User: The target is a ubiquitin-like domain-containing protein from Paragonimus.

Target sequence: MKLVIQSMKDGRKGTVDVPATANVLDVKKAIETMWNIPTDTQHLIVGGDIAIPNRDPISQYGLKEGSCLMLSH

Starting binder: SNMTKREKLLKRYEKIADELAEFVKNKRKQGTLDEDELRQMFKIMLGDKGEEKFKEFLKVLEKDGDDPKKVRDKLREIMRAHHAARQ

This is the structural model for those sequences.
């Protein structure tokens, strides 16, 4: 599943590829690899939620191929 | 901790507002602020209320867009209201 990530800080966009069974931390790890941003400084925003627990499956947030998330870091 | 969970979450919403204000300021300065991109950002941040708040914010940009404090204050207002609505 490819997810589009947009940084709020500088507006850059990138794509990460995670399994459909991934949790939020797996997405943050992919972002860390892509942009060298430590996972514990990352805050992902989707669907009006900013307090997304790391252990939540991404399926809880209705994410699908090409879904866009925003990153505050 | 020295701060409550509510205070920490409110500060997170304020940080998001400040980051968006800086994004808008920089894009306006460069002449590259894309209205559709901004609308998408509001939808991601605010969900169902995103389109409504986006239109509200555009009015502030038309009137006071060159005043960074007014832009930041409006975005903080929007994010604080979103936080309050989710309590």
């Amino acid at each position: 599943m490819k997810l589009v990530i947009q940084s709020m800080k500088d507006g850059r966009k990138g794509t990460v590829d995670v399994p459909a069974t991934a949790n939020v931390l797996d997405v943050k790890k992919a972002i860390e690899t892509m942009w060298n941003i430590p996972t514990d400084t990352q805050h992902l925003i989707v669907g009006g939620d900013i307090a997304i627990p790391n252990r939540d499956p991404i399926s809880q947030y209705g994410l699908k191929e090409g879904s866009c998330l925003m990153l505050s870091h | 901790s020295n701060m409550t969970k509510r205070e920490k979450l409110l500060k997170r919403y304020e940080k998001i507002a400040d980051e968006l204000a800086e994004f808008v300021k920089n894009k306006r300065k460069q002449g590259t602020l894309d209205e559709d991109e901004l609308r998408q950002m509001f939808k991601i941040m605010l969900g169902d209320k995103g389109e409504e708040k986006f239109k509200e914010f555009l009015k502030v940009l038309e009137k006071d867009g060159d005043d960074p404090k007014k832009v930041r204050d409006k975005l903080r207002e929007i994010m604080r209201a979103h936080h309050a609505a989710r309590q």

Reply: All structures and outcomes here are a structural model's predictions, plausible but never measured.

User: Does Leu20Phe, in the binder's first helix, gain or lose affinity?

Reply: Neither, by prediction. Leu20 only grazes target Met8, while the larger phenylalanine rests against it, but the extra contact brings no clear benefit. The starting binder remains the best design so far.

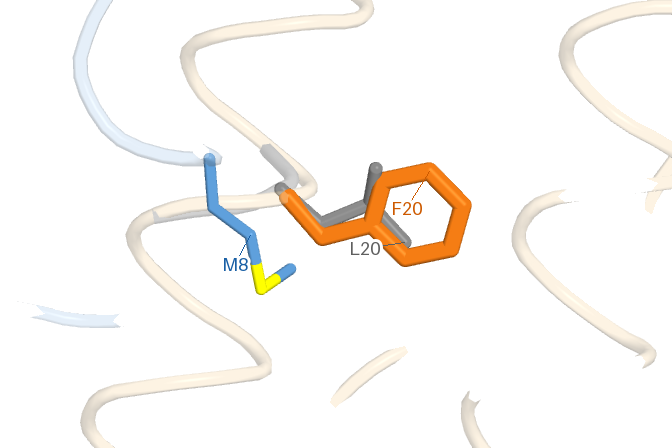
Leu20Phe beside target Met8, with the old side chain gray, the new one orange and target residues blue. Only one of the repeated predictions is pictured each time, with dashes for its possible hydrogen bonds; a bond that most other predictions lack is treated as absent in the text.

User: Judge Met41Val, in the second helix: does binding drop?

Reply: Yes, predicted binding drops. Both side chains touch target Met70, but binder Ile44 loses its contact with target Ile45. A short, branched residue may fill this space less well than flexible methionine.

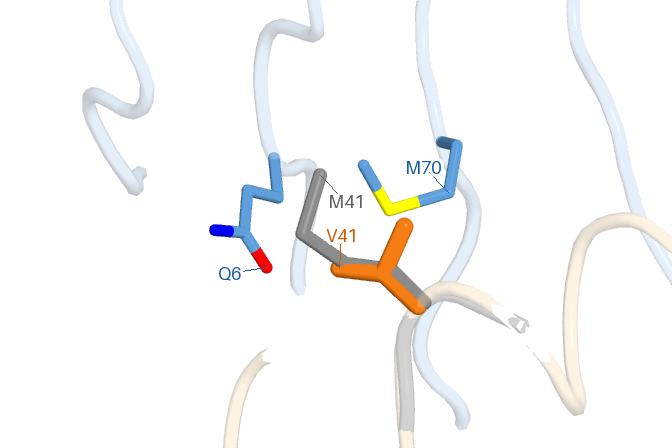
Met41Val with target Gln6 and Met70.

User: What's the verdict on Arg12Pro, in the first helix?

Reply: No real change is predicted. Arg12 hydrogen-bonds to target His43 and lies against His43 and Ile50, whereas proline only brushes Ile50. The hydrogen bond therefore seems dispensable. The edit is not kept.

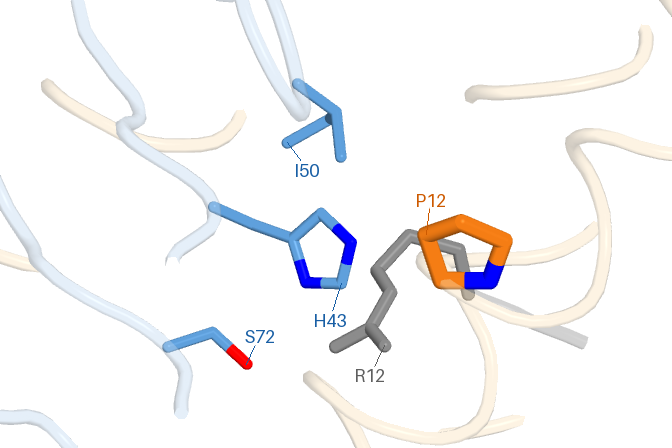
Arg12Pro with target His43, Ile50 and Ser72.

User: Do Leu20Phe, Leu46Ala and Gly47Leu together gain or lose affinity?

Reply: They lose predicted affinity. Phe20 again meets target Met8. At the end of the second helix, Ala46 touches target Gly47, while Leu47, in the following loop, finds no lasting contact. Binder Ile44 loses its backbone hydrogen bond to target Gly48. Since Leu20Phe is neutral alone, the other edits may be distorting this turn.

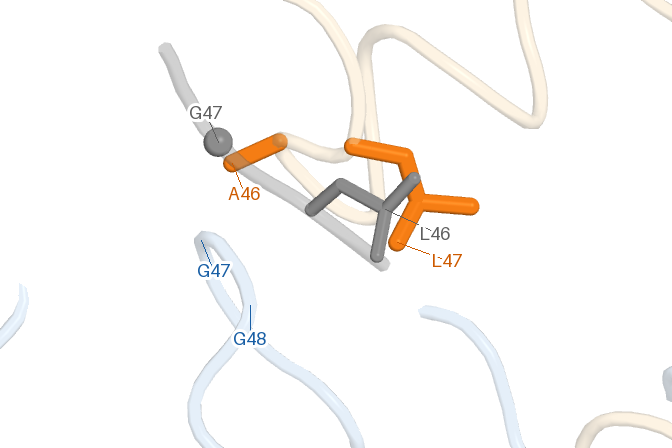
Leu46Ala and Gly47Leu with target Gly47 and Gly48.

User: Does binding drop with Ile44Ser, in the second helix?

Reply: Yes, it is expected to drop. Serine preserves the backbone hydrogen bonds to target Gly47 and Gly48 but gives up isoleucine's packing against target Ile45, Cys68 and Met70. That nonpolar patch apparently needs a hydrophobic side chain too.

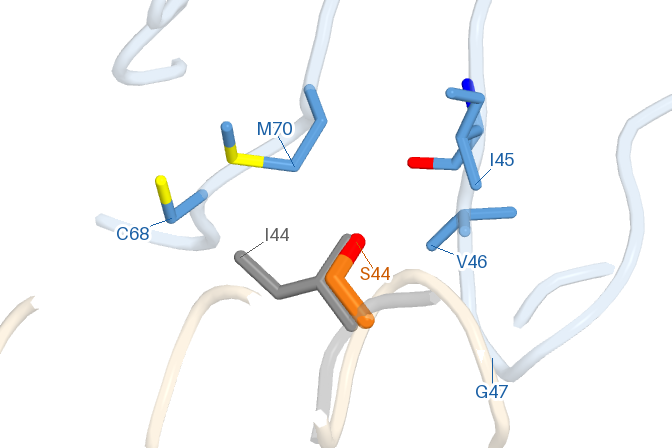
Ile44Ser with target Ile45, Val46, Gly47, Cys68 and Met70.

User: What's the verdict on Arg12Thr, Ile16Leu and Glu37Trp?

Reply: Unfavorable: much weaker predicted binding. In the first helix, Thr12 loses hold of target His43 and Ile50, while Leu16 keeps isoleucine's contacts with target Met8, Ile45 and Ile50. In the second, Trp37 trades glutamate's hydrogen bond to target Gln6 for contact with Gly11. Position 12 tolerates proline, which casts suspicion on the other edits, though none is isolated.

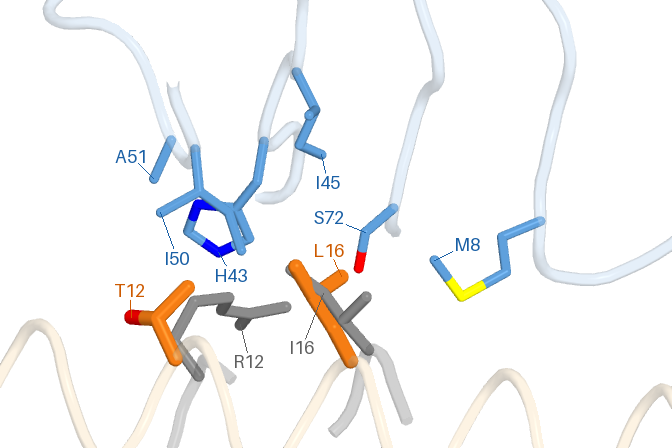
Ile16Leu and Arg12Thr with target Met8, His43, Ile45, Ile50, Ala51 and Ser72.

User: Is affinity gained or lost with Phe23Met, Met41Gly and Arg86Trp?

Reply: A large loss is predicted. Met23, in the first helix, loosens phenylalanine's contact with target Gly11, and Gly41 hardly reaches target Met70. Trp86, in the fourth helix, lies against target Gly48 and Asp49 but cannot form arginine's salt bridge to Asp49. Binder Glu37 also loses its bond to target Gln6. The blame may be shared.

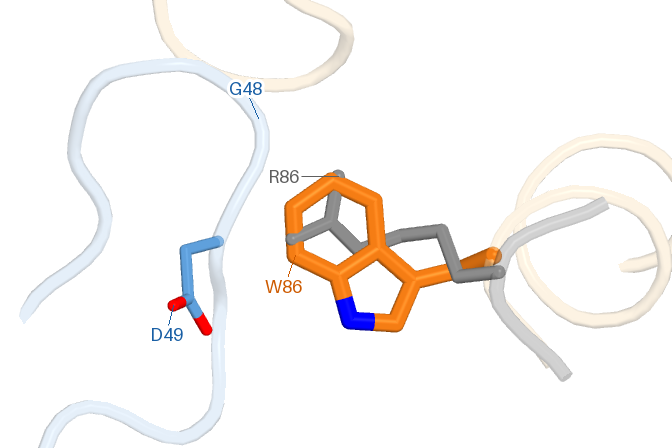
Arg86Trp with target Gly48 and Asp49.

User: Judge Arg12Leu, Leu20Phe and Ile44Val: does binding drop?

Reply: No, predicted binding climbs, making this the best design so far. Leu12 covers target His43 and Ile50 without arginine's hydrogen bond, and Phe20 meets target Met8. Val44 retains the backbone bonds and the packing on target Ile45 and Met70, exchanging Cys68 for Leu69. The hydrophobic surfaces may fit together better, but no single edit can take credit. All three carry forward.

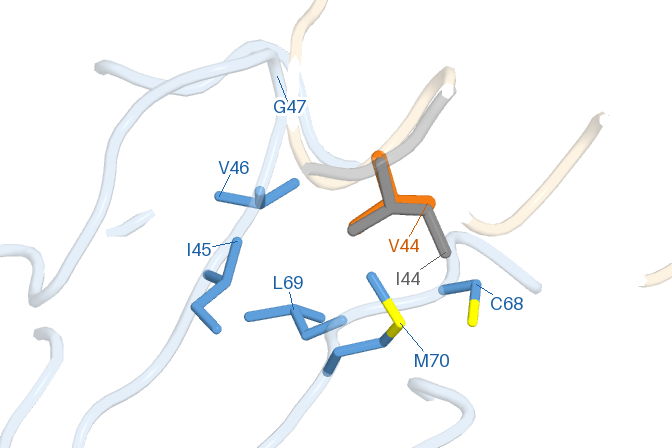
Ile44Val with target Ile45, Val46, Gly47, Cys68, Leu69 and Met70.

User: What's the verdict on Phe20Met?

Reply: Indifferent: predicted binding is about the same. Methionine sits against target Met8 as phenylalanine does, so an aromatic ring seems unnecessary here. Phe20 stays.

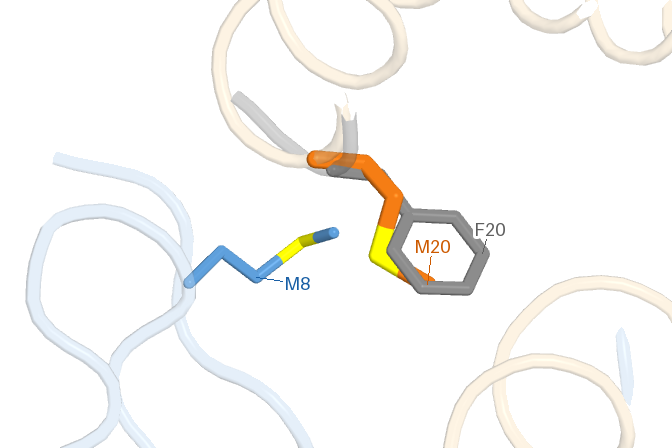
Phe20Met beside target Met8.

User: Do Ile16Met, Phe23Tyr and Lys43Glu gain or lose affinity?

Reply: They lose a great deal of predicted affinity. Met16 keeps target Ile45 and Ile50 but swaps Ser72 for Met8. Tyr23 adds target Asp10 to its Gly11 contact, and Glu43, in the second helix, loses lysine's faint touch on target Gly48. Binder Val44 also slips off target Ile45. These modest shifts don't readily explain so large a loss.

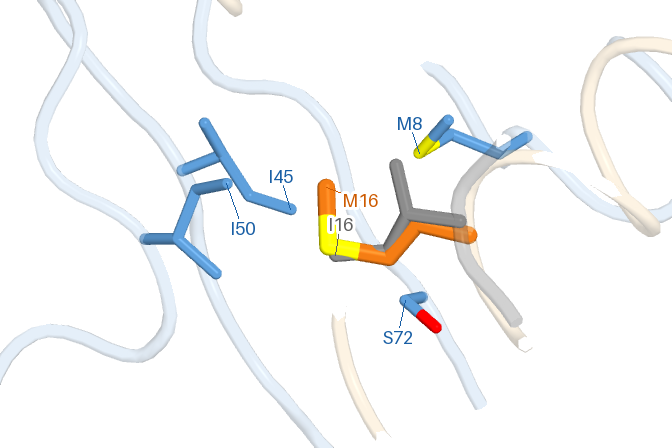
Ile16Met with target Met8, Ile45, Ile50 and Ser72.

User: Does binding drop with Ile16Met, Val44Tyr and Gly47Ser?

Reply: Yes, modelled binding drops. Met16 shifts as before, and Ser47 settles against target Gly47. Tyr44 touches target Cys68 and Met70 but loses Ile45 and the backbone bonds to target Gly47 and Gly48. The bulky ring may hold the backbones apart, although the other edits could contribute.

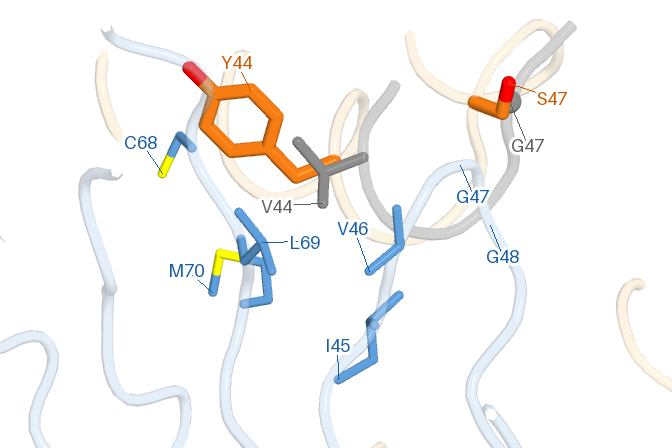
Val44Tyr and Gly47Ser with target Ile45, Val46, Gly47, Gly48, Cys68, Leu69 and Met70.

User: What's the verdict on Lys15Arg, Glu37Met and Gly47Lys?

Reply: Unfavorable: far weaker binding is expected. Arg15, in the first helix, gains a hydrogen bond to target His43, and Lys47 touches target Gly47. Met37, however, loses glutamate's hydrogen bond to target Gln6 and salt bridge to target Lys13. Removing the charge beside these polar residues is a plausible cost, as is replacing the flexible loop glycine.

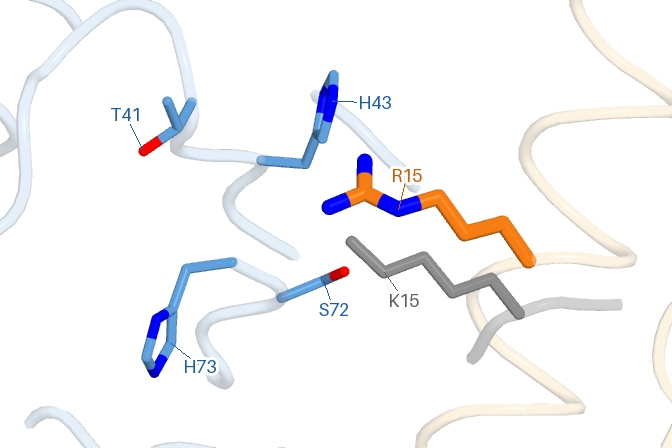
Lys15Arg with target Thr41, His43, Ser72 and His73.

User: Does Met41Arg gain or lose affinity?

Reply: It gains predicted affinity and becomes the best design so far. Arginine keeps methionine's packing against target Met8 and Met70 and adds hydrogen bonds to the backbone of target Ser7 and Met8. Its long stem and polar tip probably serve both needs. The gain comes even though binder Glu37 loses its salt bridge to target Lys13.

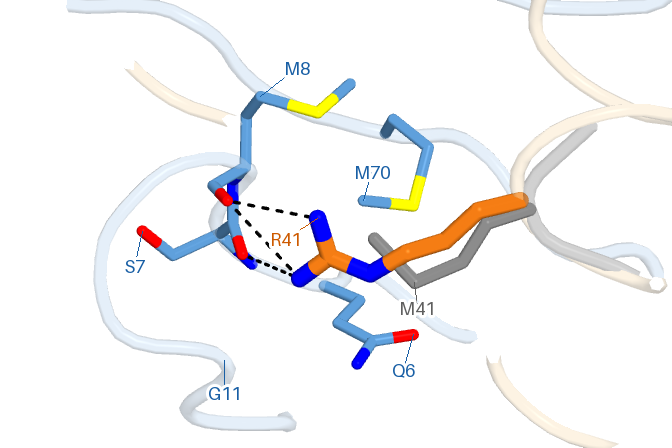
Met41Arg with target Gln6, Ser7, Met8, Gly11 and Met70.

User: Judge Tyr13Leu, Phe23Lys and Met45His: does binding drop?

Reply: Yes, predicted binding drops sharply, and the binder cannot be placed reliably, so its new contacts are unknown. Beforehand, Tyr13 in the first helix rests on target Ile50, Phe23 on target Gly11, and Met45 in the second helix on target Met8 and Ile45. Putting charged or polar groups at largely nonpolar contacts may be responsible.

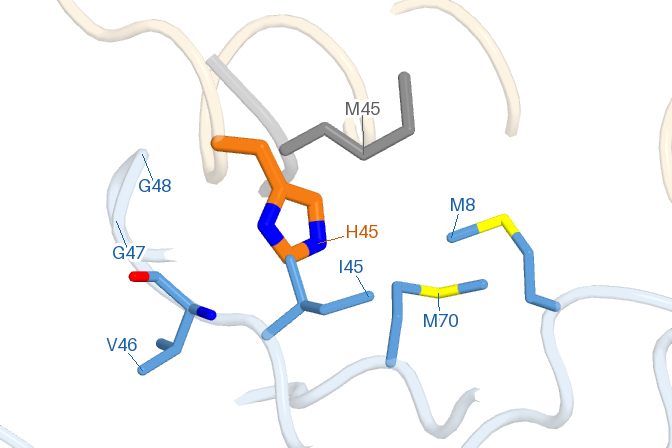
Met45His, with the variant laid onto the earlier design's pose, beside target Met8, Ile45, Val46, Gly47, Gly48 and Met70.

User: What's the verdict on Arg41Ala, Leu46Tyr and Met79Arg?

Reply: Unfavorable: much weaker modelled binding. Ala41 gives up all of arginine's hydrogen bonds and packing. Tyr46, like leucine, only skims the target, and Arg79, in the fourth helix, loosens methionine's contact with target Ile50. The result fits a need for length at position 41, without isolating it.

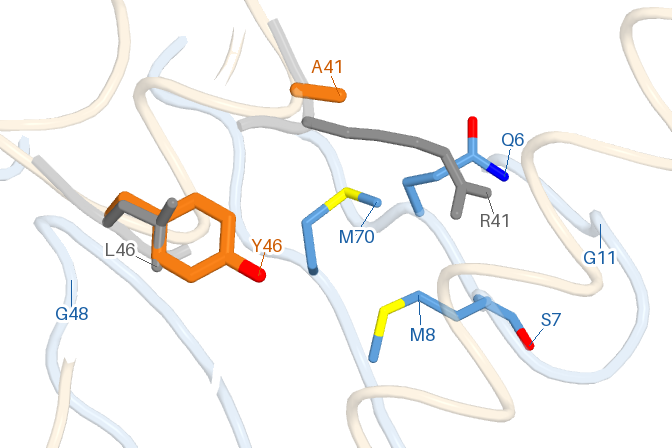
Arg41Ala and Leu46Tyr with target Gln6, Ser7, Met8, Gly11, Gly48 and Met70.

User: Is affinity gained or lost with Glu19Val, in the first helix?

Reply: A large loss is predicted. Valine still touches target Met8 and Lys9 but lacks glutamate's contact and hydrogen bond with target Ser72. Binder Lys15 also loses its bond to the backbone of target His73, and Ile16 parts from target Met8 and Ser72. Glu19 appears to anchor this stretch of helix.

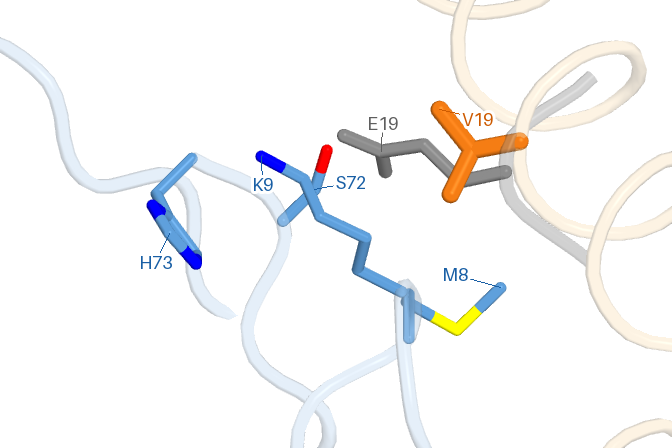
Glu19Val with target Met8, Lys9, Ser72 and His73.

User: Does binding drop with Arg86Gln?

Reply: No, predicted binding holds steady. Glutamine forfeits the salt bridge to target Asp49 and the hydrogen bond to the backbone of target Gly48. Near the binder's end, these bonds may be too exposed to water to add much. Arg86 stays.

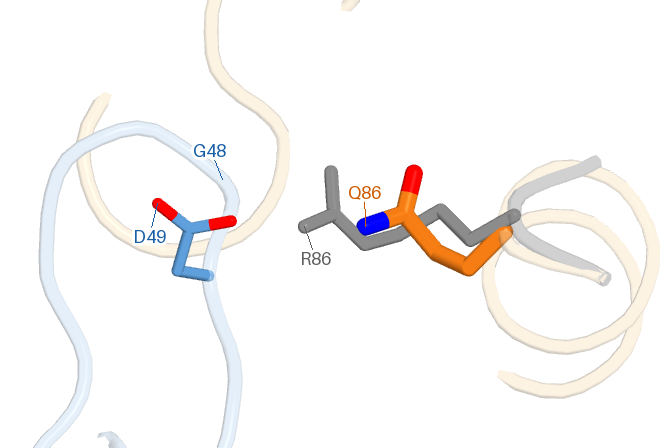
Arg86Gln with target Gly48 and Asp49.

User: Which design is best overall?

Reply: The one carrying Arg12Leu, Leu20Phe, Met41Arg and Ile44Val. It is predicted to bind far better than the starting binder, with a confidently modelled interface.

Final binder: SNMTKREKLLKLYEKIADEFAEFVKNKRKQGTLDEDELRQRFKVMLGDKGEEKFKEFLKVLEKDGDDPKKVRDKLREIMRAHHAARQ

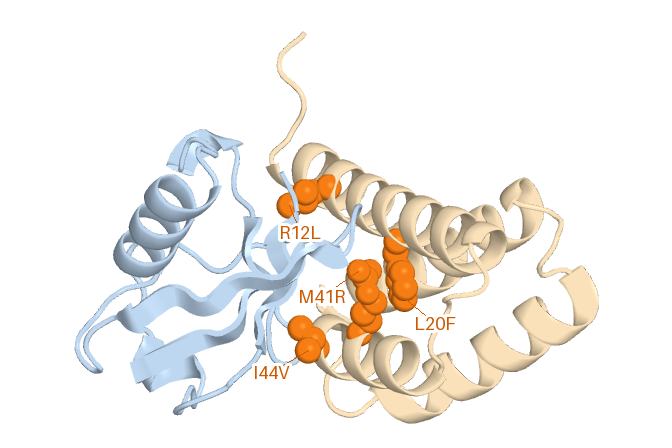
The final complex, with the target pale blue, the binder pale orange and side chains that differ from the start as orange spheres.

User: What does this target want from a binder?

Reply: The predictions favor hydrophobic cover over target Met8, Ile45, Ile50 and Met70, supplied by binder Leu12, Tyr13, Ile16, Phe20, Val44, Met45 and Met79. Position 44 suits a compact, branched, nonpolar residue, with its backbone bonded to target Gly47 and Gly48. Position 41 favors long arginine, which both packs and reaches the backbone of target Ser7 and Met8, and position 19 favors glutamate bonded to target Ser72. Glu37 against target Gln6, Phe23 against target Gly11 and the binder's loop Gly47 also look worth keeping, though they change only alongside other edits.

Positions 12, 20 and 86 appear more forgiving. The predictions argue against short side chains at 41, small polar or bulky ones at 44, and replacing Glu19 with a small hydrophobic residue.